The binder covers an exposed β-strand and its neighbouring helices and loops on an alpha/beta hydrolase from Actinomycetes. All structures and outcomes here come from computation rather than experiment.

Target sequence: MPTDSYVTLPLDRPGRPAGPELLERRTKFSATEIDPSLAVTVDDTEYAGVQCRIIRGGERGTILYLHGGGFRMGSPEAYHAHAARLAAGAEVTVVLPRYRLAPESPYPAGLRDVLAAYGGVASTAGEPIVVAGDSAGAGLAATVVVAVRDGGIRTPDGLMLMSPWLDLHCSSPFYETATDPFFPAETARSARDDYLQGVSAADPMVSPLLAEHEGFPPTLIQVGAHEALVGDALDLARGLATADVACTLEVAAGQGHTWPLIHPDAEISIASVDSCVRFVRAIVDARRE

Starting minibinder, 63 residues: MKRVYKFKYDGRSLIITIEDGIVTIEIHPSDSEDSSEDTKKFLDLIDLALKLLLIFMKEAEKE

The two are predicted to dock like this:
């Protein structure tokens, strides 16, 4: 099926140019290097017109990984190291869509690209699919689940979220008490305004926390204890429990936003990535039964 | 040090693990037919676990 046929989104809108401060921040979101000891290959492909980076550690399953960066930064190249650890560790293929970014391309452009990439993967993959992401990308990942469940196409077999940004009202009490310097309230609200450009934060296609969660796949949620986003993670865990969905919530002591990406060699970060690998392996193993 | 707390209520289970600076809360779906009354009681247990999260986090940070 065409990717847009399973959900109705507004037409793409003209955005505004990225200001000089955002352009500078984008340059600091640098490519990462793959550990040469990992047995992976790197390719590029296209799914439904969306360019995707492919990192292959095996064929047991597929992770559609939606990178973070507040909807306005990030790239597949910036996620090479993280994606390679997942691909090699779980012996799966990681697909990283190059989705359009705000503020040049505000909502719904990036989400449309993500949904198109998912549709392409789902129409060709015989093996299990896990949809994953961090920060804004985790929000997109949860939104994929909402869209496909409501659209009646193949649902992901698992959902895997790191430091998820799920309610773009940015109004949880944790925004006022967080000590994490990387995604504080001011940053979150600025990124929201670049992405939404006048669209309501109350729409579940923007704030997937506000959707019903019945029919969600088994879900892993990871969040740092010092993040502004703790509230979003806790609220999703509650929503999944209400919907009788299998959920694992991991809260990392002393940690801030996306700690496994910021401090990849720290023991707590390695433990968190190992947990991701075990989650993916469990999803893959369950389908083979 | 690893600490594991297991709670089971009417065919549903909740597992809390504290290990290596990470507090893990596993929420397992119902294994049987359910009533709205039993669902509400289980959700109250989830709310309590989430409210106690900060206490567990402080304990985990000391390890």
């Amino acid at each position: 099926m065409p990717t847009d046929s399973y959900v109705t989104l507004p037409l793409d809108r003209p955005g505004r140019p990225a200001g000089p401060e955002l352009l500078e921040r984008r340059t600091k979101f640098s490519a990462t290097e793959i550990d040469p000891s990992l047995a992976v290959t790197v390719d590029d492909t296209e799914y439904a017109g969306v360019q995707c980076r492919i990192i292959r550690g095996g064929e047991r399953g597929t992770i559609l990984y939606l990178h973070g960066g507040g909807f306005r930064m990030g790239s597949p190249e910036a996620y090479h190291a993280h994606a390679a650890r997942l691909a090699a560790g779980a012996e799966v293929t990681v697909v990283l869509p190059r989705y359009r970014l705000a503020p040049e391309s505000p909502y719904p452009a990036g989400l449309r690209d993500v949904l198109a990439a998912y549709g392409g993967v789902a129409s060709t993959a015989g093996e299990p699919i896990v949809v994953a992401g961090d920060s804004a990308g985790a929000g997109l990942a949860a939104t994929v689940v909402v869209a496909v469940r409501d659209g009646g196409i193949r649902t992901p077999d698992g959902l895997m979220l790191m430091s998820p940004w799920l309610d773009l009202h940015c109004s949880s009490p944790f925004y006022e008490t967080a000590t994490d310097p990387f995604f504080p309230a001011e940053t979150a609200r600025s990124a929201r305004d670049d992405y939404l450009q006048g669209v309501s934060a109350a729409d579940p296609m923007v704030s997937p926390l506000l959707a019903e969660h019945e029919g969600f796949p088994p879900t892993l949620i990871q969040v740092g204890a010092h993040e502004a986003l703790v509230g979003d993670a806790l609220d999703l865990a509650r929503g999944l429990a209400t919907a009788d969905v299998a959920c694992t919530l991991e809260v990392a002591a002393g940690q801030g936003h996306t700690w496994p990406l910021i401090h990849p060699d720290a023991e707590i970060s390695i433990a968190s990535v190992d947990s991701c690998v075990r989650f993916v392996r469990a999803i893959v193993d369950a389908r083979r039964e | 040090m690893k600490r594991v707390y297991k709670f089971k209520y009417d065919g549903r289970s909740l597992i809390i693990t504290i290990e290596d600076g990470i507090v893990t809360i596993e929420i397992h779906p119902s294994d049987s037919e359910d009533s709205s009354e039993d669902t509400k009681k289980f959700l109250d247990l989830i709310d309590l676990a989430l409210k106690l999260l900060l206490i567990f986090m402080k304990e985990a940070e000391k390890e």

The binder's third strand pairs with the target's strand: binder V23, I25 and I27 make backbone hydrogen bonds to target V251, L249 and C247, and binder G21 extends the pairing to target A253. The binder's helix lies alongside, setting L43 and I46 against target A241, and L53 and M57 against target V251. From the same helix, D47 forms a salt bridge with target R238.

## Trial 1: R12->M + V23->M

R12->M + V23->M appears to impair predicted binding severely. R12, on the binder's second strand, grazes target D244, whereas methionine finds no lasting contact. M23 keeps the backbone bond to target V251, and binder P29 gains contact with target V245. Removing a positive charge near an aspartate is a plausible cost, though this trial alone cannot separate the two changes.

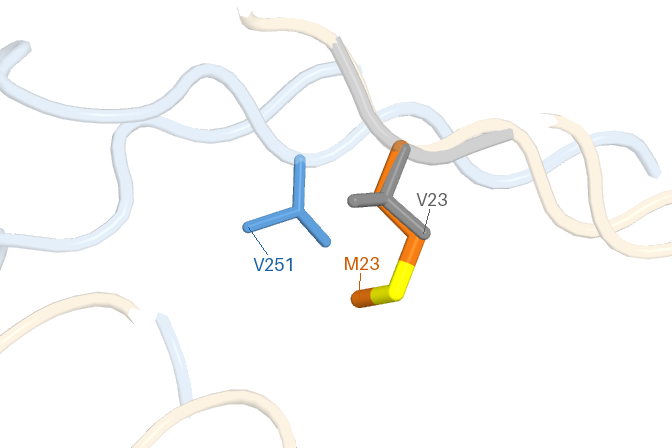
V23->M beside target V251, with the old side chain gray, the new one orange and target residues blue. Only one of the repeated predictions is pictured each time, with dashes for its possible hydrogen bonds; a bond that most other predictions lack is treated as absent in the text.

## Trial 2: L50->A + E61->L

Think of L50->A + E61->L as a predicted downgrade from the starting design, which remains the reference. Both sit on the binder's helix. L50 lightly touches target L234, R238 and L249, and alanine holds none of them. E61 skims target H226, A253 and G254, and leucine loses the touch on A253. The cost may come from thinner hydrophobic cover, from losing a carboxylate beside a polar loop, or from both.

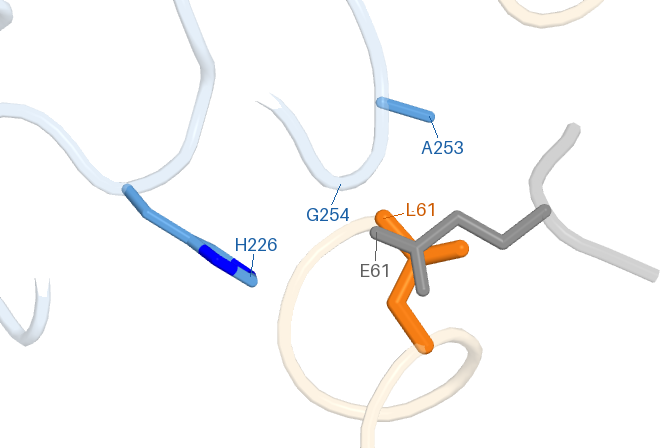
E61->L near target H226, A253 and G254, with the old binder laid onto the new pose.

## Trial 3: I27->G + M57->V

In the I27->G + M57->V variant, modelled recognition of the target is poorer. Glycine preserves the backbone bond to target C247 but has no side chain to rest on target A241, and binder L43 loses A241 too. V57 still meets target V251 and A253. I suspect the glycine, which removes packing and tends to loosen a strand, but it is not tested alone.

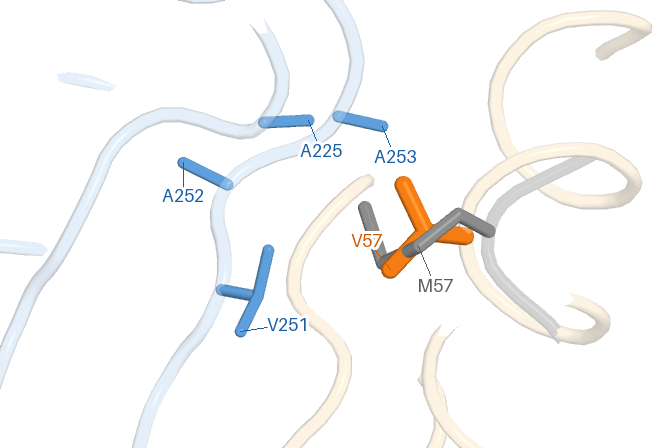
M57->V with target A225, V251, A252 and A253.

## Trial 4: Y9->V

With Y9->V built in, the binder is expected to be a tighter partner. Position 9 lies on the binder's first strand, and neither tyrosine nor valine has a steady contact with the target, so the contacts do not explain the gain. Valine favors β-structure and might help indirectly through the binder's own sheet. This design becomes the reference, and V9 is carried forward.

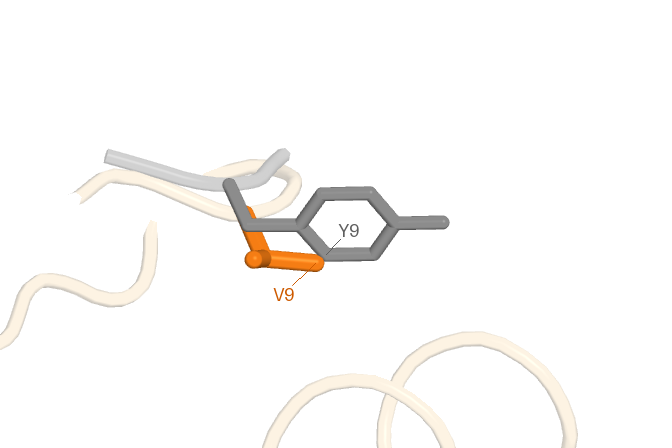
Y9->V, with no target residue close enough to be drawn.

## Trial 5: I25->V

In the calculations, I25->V appears to be neutral. This residue in the middle of the pairing strand keeps its backbone bond to target L249, but valine, one carbon smaller, no longer packs against that leucine. That bit of packing seems dispensable when the replacement is still hydrophobic and β-branched. The reference keeps I25.

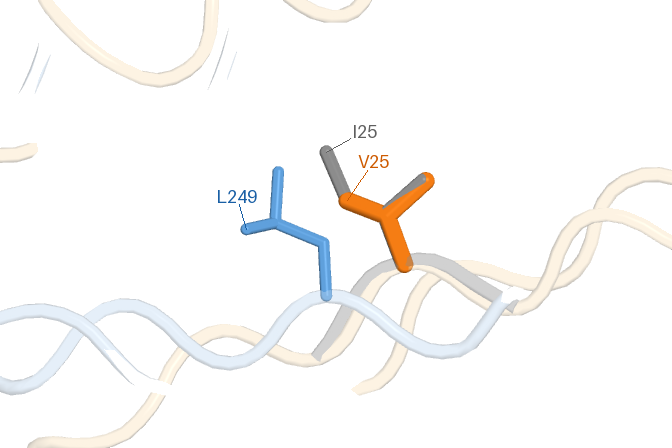
I25->V beside target L249.

## Trial 6: V23->M

V23->M appears to have no real effect on predicted binding and is not kept. The backbone bond to target V251 survives, while the helix contacts rearrange: binder F56 replaces M57 against target A253, M57 reaches target V230, and binder E61 loses the hydrogen bonds it makes in the reference to target H226 and G254. This tolerance points to R12->M as the likelier cause of the loss in trial 1, although the background differs at position 9.

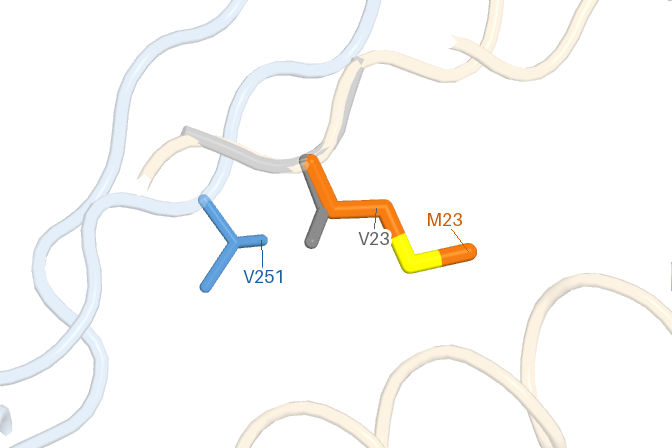
V23->M beside target V251.

## Trial 7: D20->K

Think of D20->K as a neutral change for computed binding. Aspartate and lysine alike only brush target I268 from this binder loop. Neither has a charged partner on the target, which probably explains why reversing the charge matters so little. The reference stands.

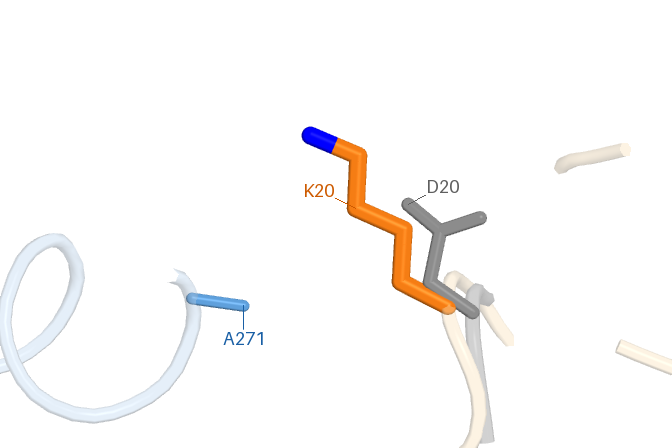
D20->K with target A271.

## Trial 8: R12->E + D20->K

With R12->E + D20->K, predicted recognition is poorer. In the current reference, binder R12 forms a salt bridge with target D244. Glutamate puts a like charge beside that aspartate, and the backbone of binder S30 also loses its hydrogen bond to it. K20 still just grazes target I268. Since D20->K alone is neutral, the loss points to R12->E, most likely because attraction turns into repulsion.

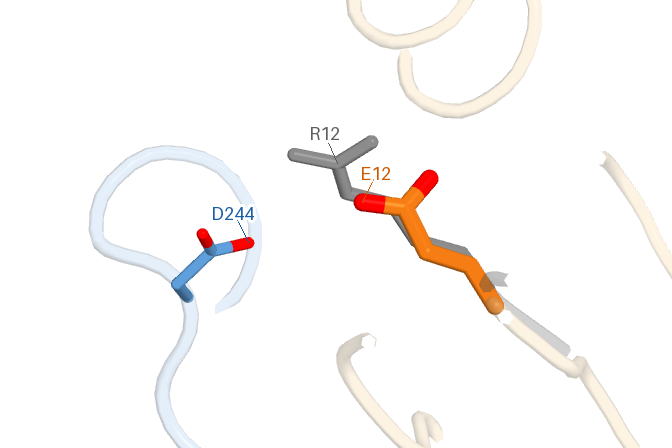
R12->E beside target D244.

## Trial 9: D20->N

Given D20->N, the target is expected to find the binder an essentially unchanged partner. Asparagine removes the charge while keeping the size, and has the same glancing contact with target I268. Acidic, basic and neutral side chains now fare alike here, suggesting that this loop position contributes little. D20 stays.

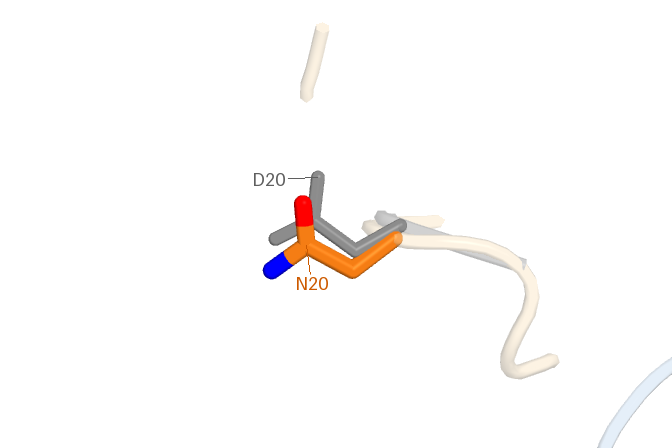
D20->N, with no target residue near enough to be drawn.

## Trial 10: D47->E

By the modelling, D47->E appears to be neutral. The longer acid still lies against target R238 and keeps the salt bridge, presumably because both side chains can flex around the extra methylene. Binder L50 gains contact with target R238 and binder P29 with target V245, while binder E61 loses its bond to the backbone of target G254. The change is not adopted.

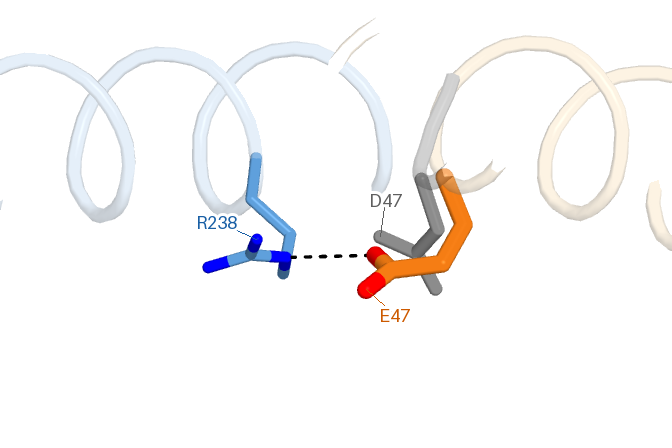
D47->E beside target R238.

## Trial 11: I27->K + P29->E

I27->K + P29->E appears to weaken predicted binding greatly. K27 retains contact with target A241 and the backbone bond to C247, and forms a salt bridge with target D244, but binder R12 loses its own bridge there. In the following loop, P29 rests on target D244 and A246, whereas glutamate keeps only A246. Binder L43 also comes away from target A241.

A new salt bridge need not be a net gain. Lysine may displace the arginine and disturb a nonpolar patch, while glutamate may loosen the loop and add unwelcome charge near target D244. Their shares cannot be separated.

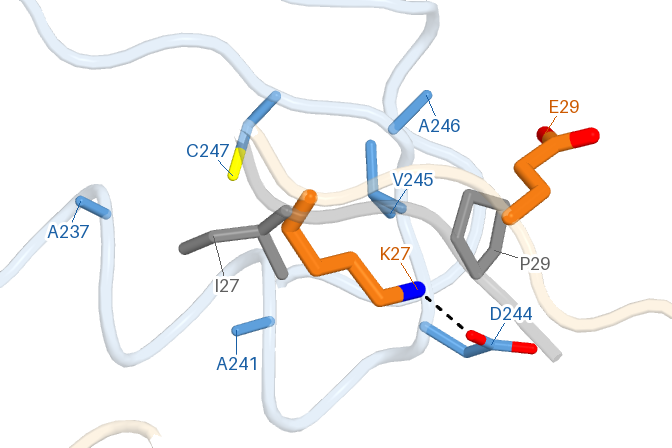
I27->K + P29->E with target A237, A241, D244, V245, A246 and C247.

## Trial 12: D47->N

D47->N is best seen as neutral for predicted binding. The salt bridge and packing with target R238 give way to a hydrogen bond from the amide, and binder E61 again loses its bond to target G254. A polar partner seems enough for this arginine, even without a formal charge. The reference keeps D47.

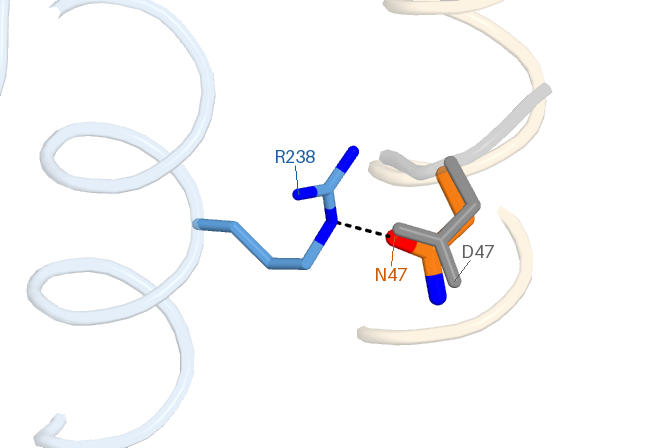
D47->N beside target R238.

## Trial 13: I25->T + D47->S

In the I25->T + D47->S variant, computed recognition is poorer. Like valine, T25 keeps the backbone bond to target L249 and loses the side-chain contact, but it also brings a hydroxyl to a hydrophobic spot. S47 hardly reaches target R238, which aspartate, glutamate and asparagine all engage. Binder M57 loses target A225 as well. Either the polarity at 25 or the short reach at 47 could be responsible.

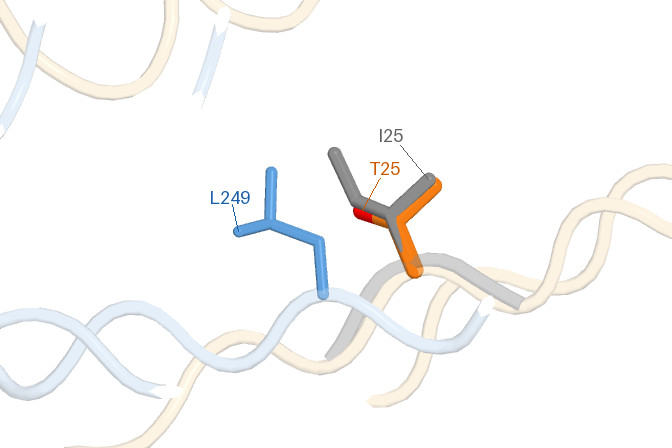
I25->T beside target L249.

## Trial 14: I25->V + M57->I

With I25->V + M57->I built in, the binder is predicted to be much the same partner. V25 again holds target L249 through the backbone only. On the helix, M57 touches target A225, V251 and A253, and the shorter isoleucine keeps the last two, while binder E61 settles against target G254. Both replacements stay hydrophobic, which may be why they are tolerated. The reference is unchanged.

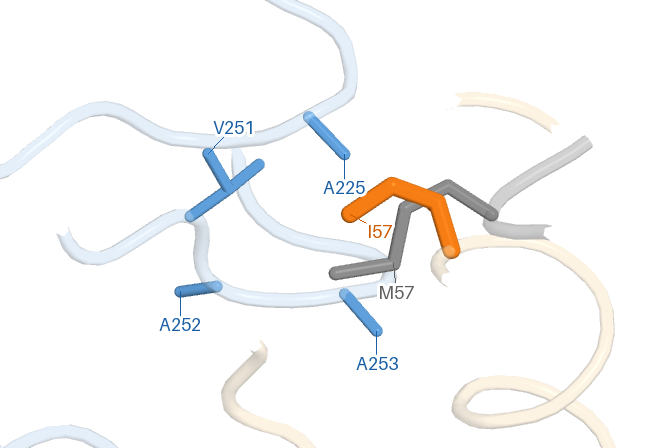
M57->I with target A225, V251, A252 and A253.

## Trial 15: I22->V + L54->Y

In the calculations, I22->V + L54->Y appears to be neutral and is not kept. At the start of the pairing strand, V22 covers target E250, A252 and I268, as isoleucine does. On the helix, L54 lies against target F174 and L234, while tyrosine makes no steady contact, and binder E61 loses its hydrogen bonds to target H226 and G254. The contacts do not explain why these losses cost so little.

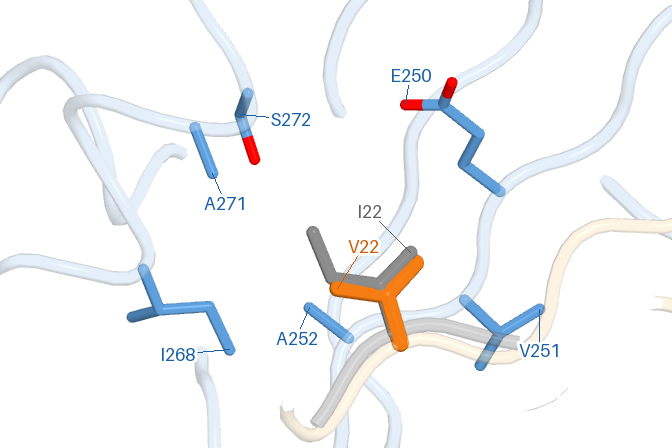
I22->V with target E250, V251, A252, I268, A271 and S272.

## Trial 16: F42->W + M57->I

F42->W + M57->I appears to improve predicted binding, and both changes are kept. F42, on the binder's helix, has no lasting target contact, but tryptophan offers an indole NH and hydrogen bonds to the backbone of target A241. I57 again keeps target V251 and A253 and gives up A225.

Nearby packing shifts: binder I27, P29 and I46 gain target C247, V245 and R238 respectively, while binder I25, L43 and D47 lose packing with target L249, A241 and R238. The tryptophan is a tempting explanation, given the neutral result with I57 in trial 14, but neither change is tested alone.

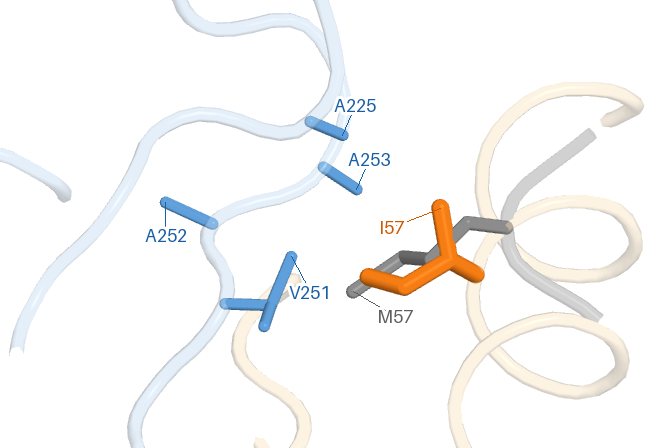
M57->I with target A225, V251, A252 and A253.

## What this target wants

The best design carries Y9->V + F42->W + M57->I and is predicted to bind far better than the start, with a confidently modelled interface.

Final sequence: MKRVYKFKVDGRSLIITIEDGIVTIEIHPSDSEDSSEDTKKWLDLIDLALKLLLIFIKEAEKE

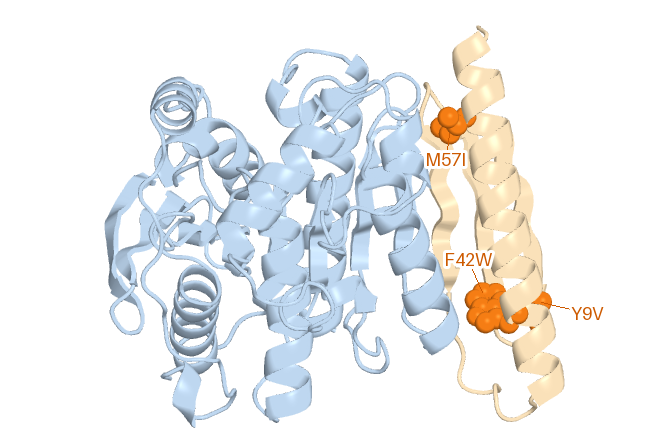
The final complex, with the target pale blue, the binder pale orange and side chains that differ from the start as orange spheres.

The predictions favor a binder strand that pairs with target C247 to A253 through the backbone of positions 21, 23, 25 and 27. Hydrophobic side chains suit it: isoleucine or valine at 22 and 25, valine or methionine at 23, and isoleucine at 27, followed by proline at 29. Beside it, they favor a helix with nonpolar residues at 43, 46, 50, 53 and 57, covering the target from A241 and T242 across to V251 and A253. Tryptophan at 42 together with isoleucine at 57 is preferred, as is valine at 9, away from the interface.

Among polar contacts, the predictions favor arginine at binder position 12 facing target D244, and an acid or amide at 47 facing target R238. Binder position 20 is permissive, and the contacts of L54 and hydrogen bonds of E61 can be lost at little predicted cost. The clearest thing to avoid is an acid at 12. With less certainty, because these changes came in pairs, the predictions also disfavor methionine at 12, glycine or lysine at 27, glutamate at 29, threonine at 25 with serine at 47, and alanine at 50 with leucine at 61.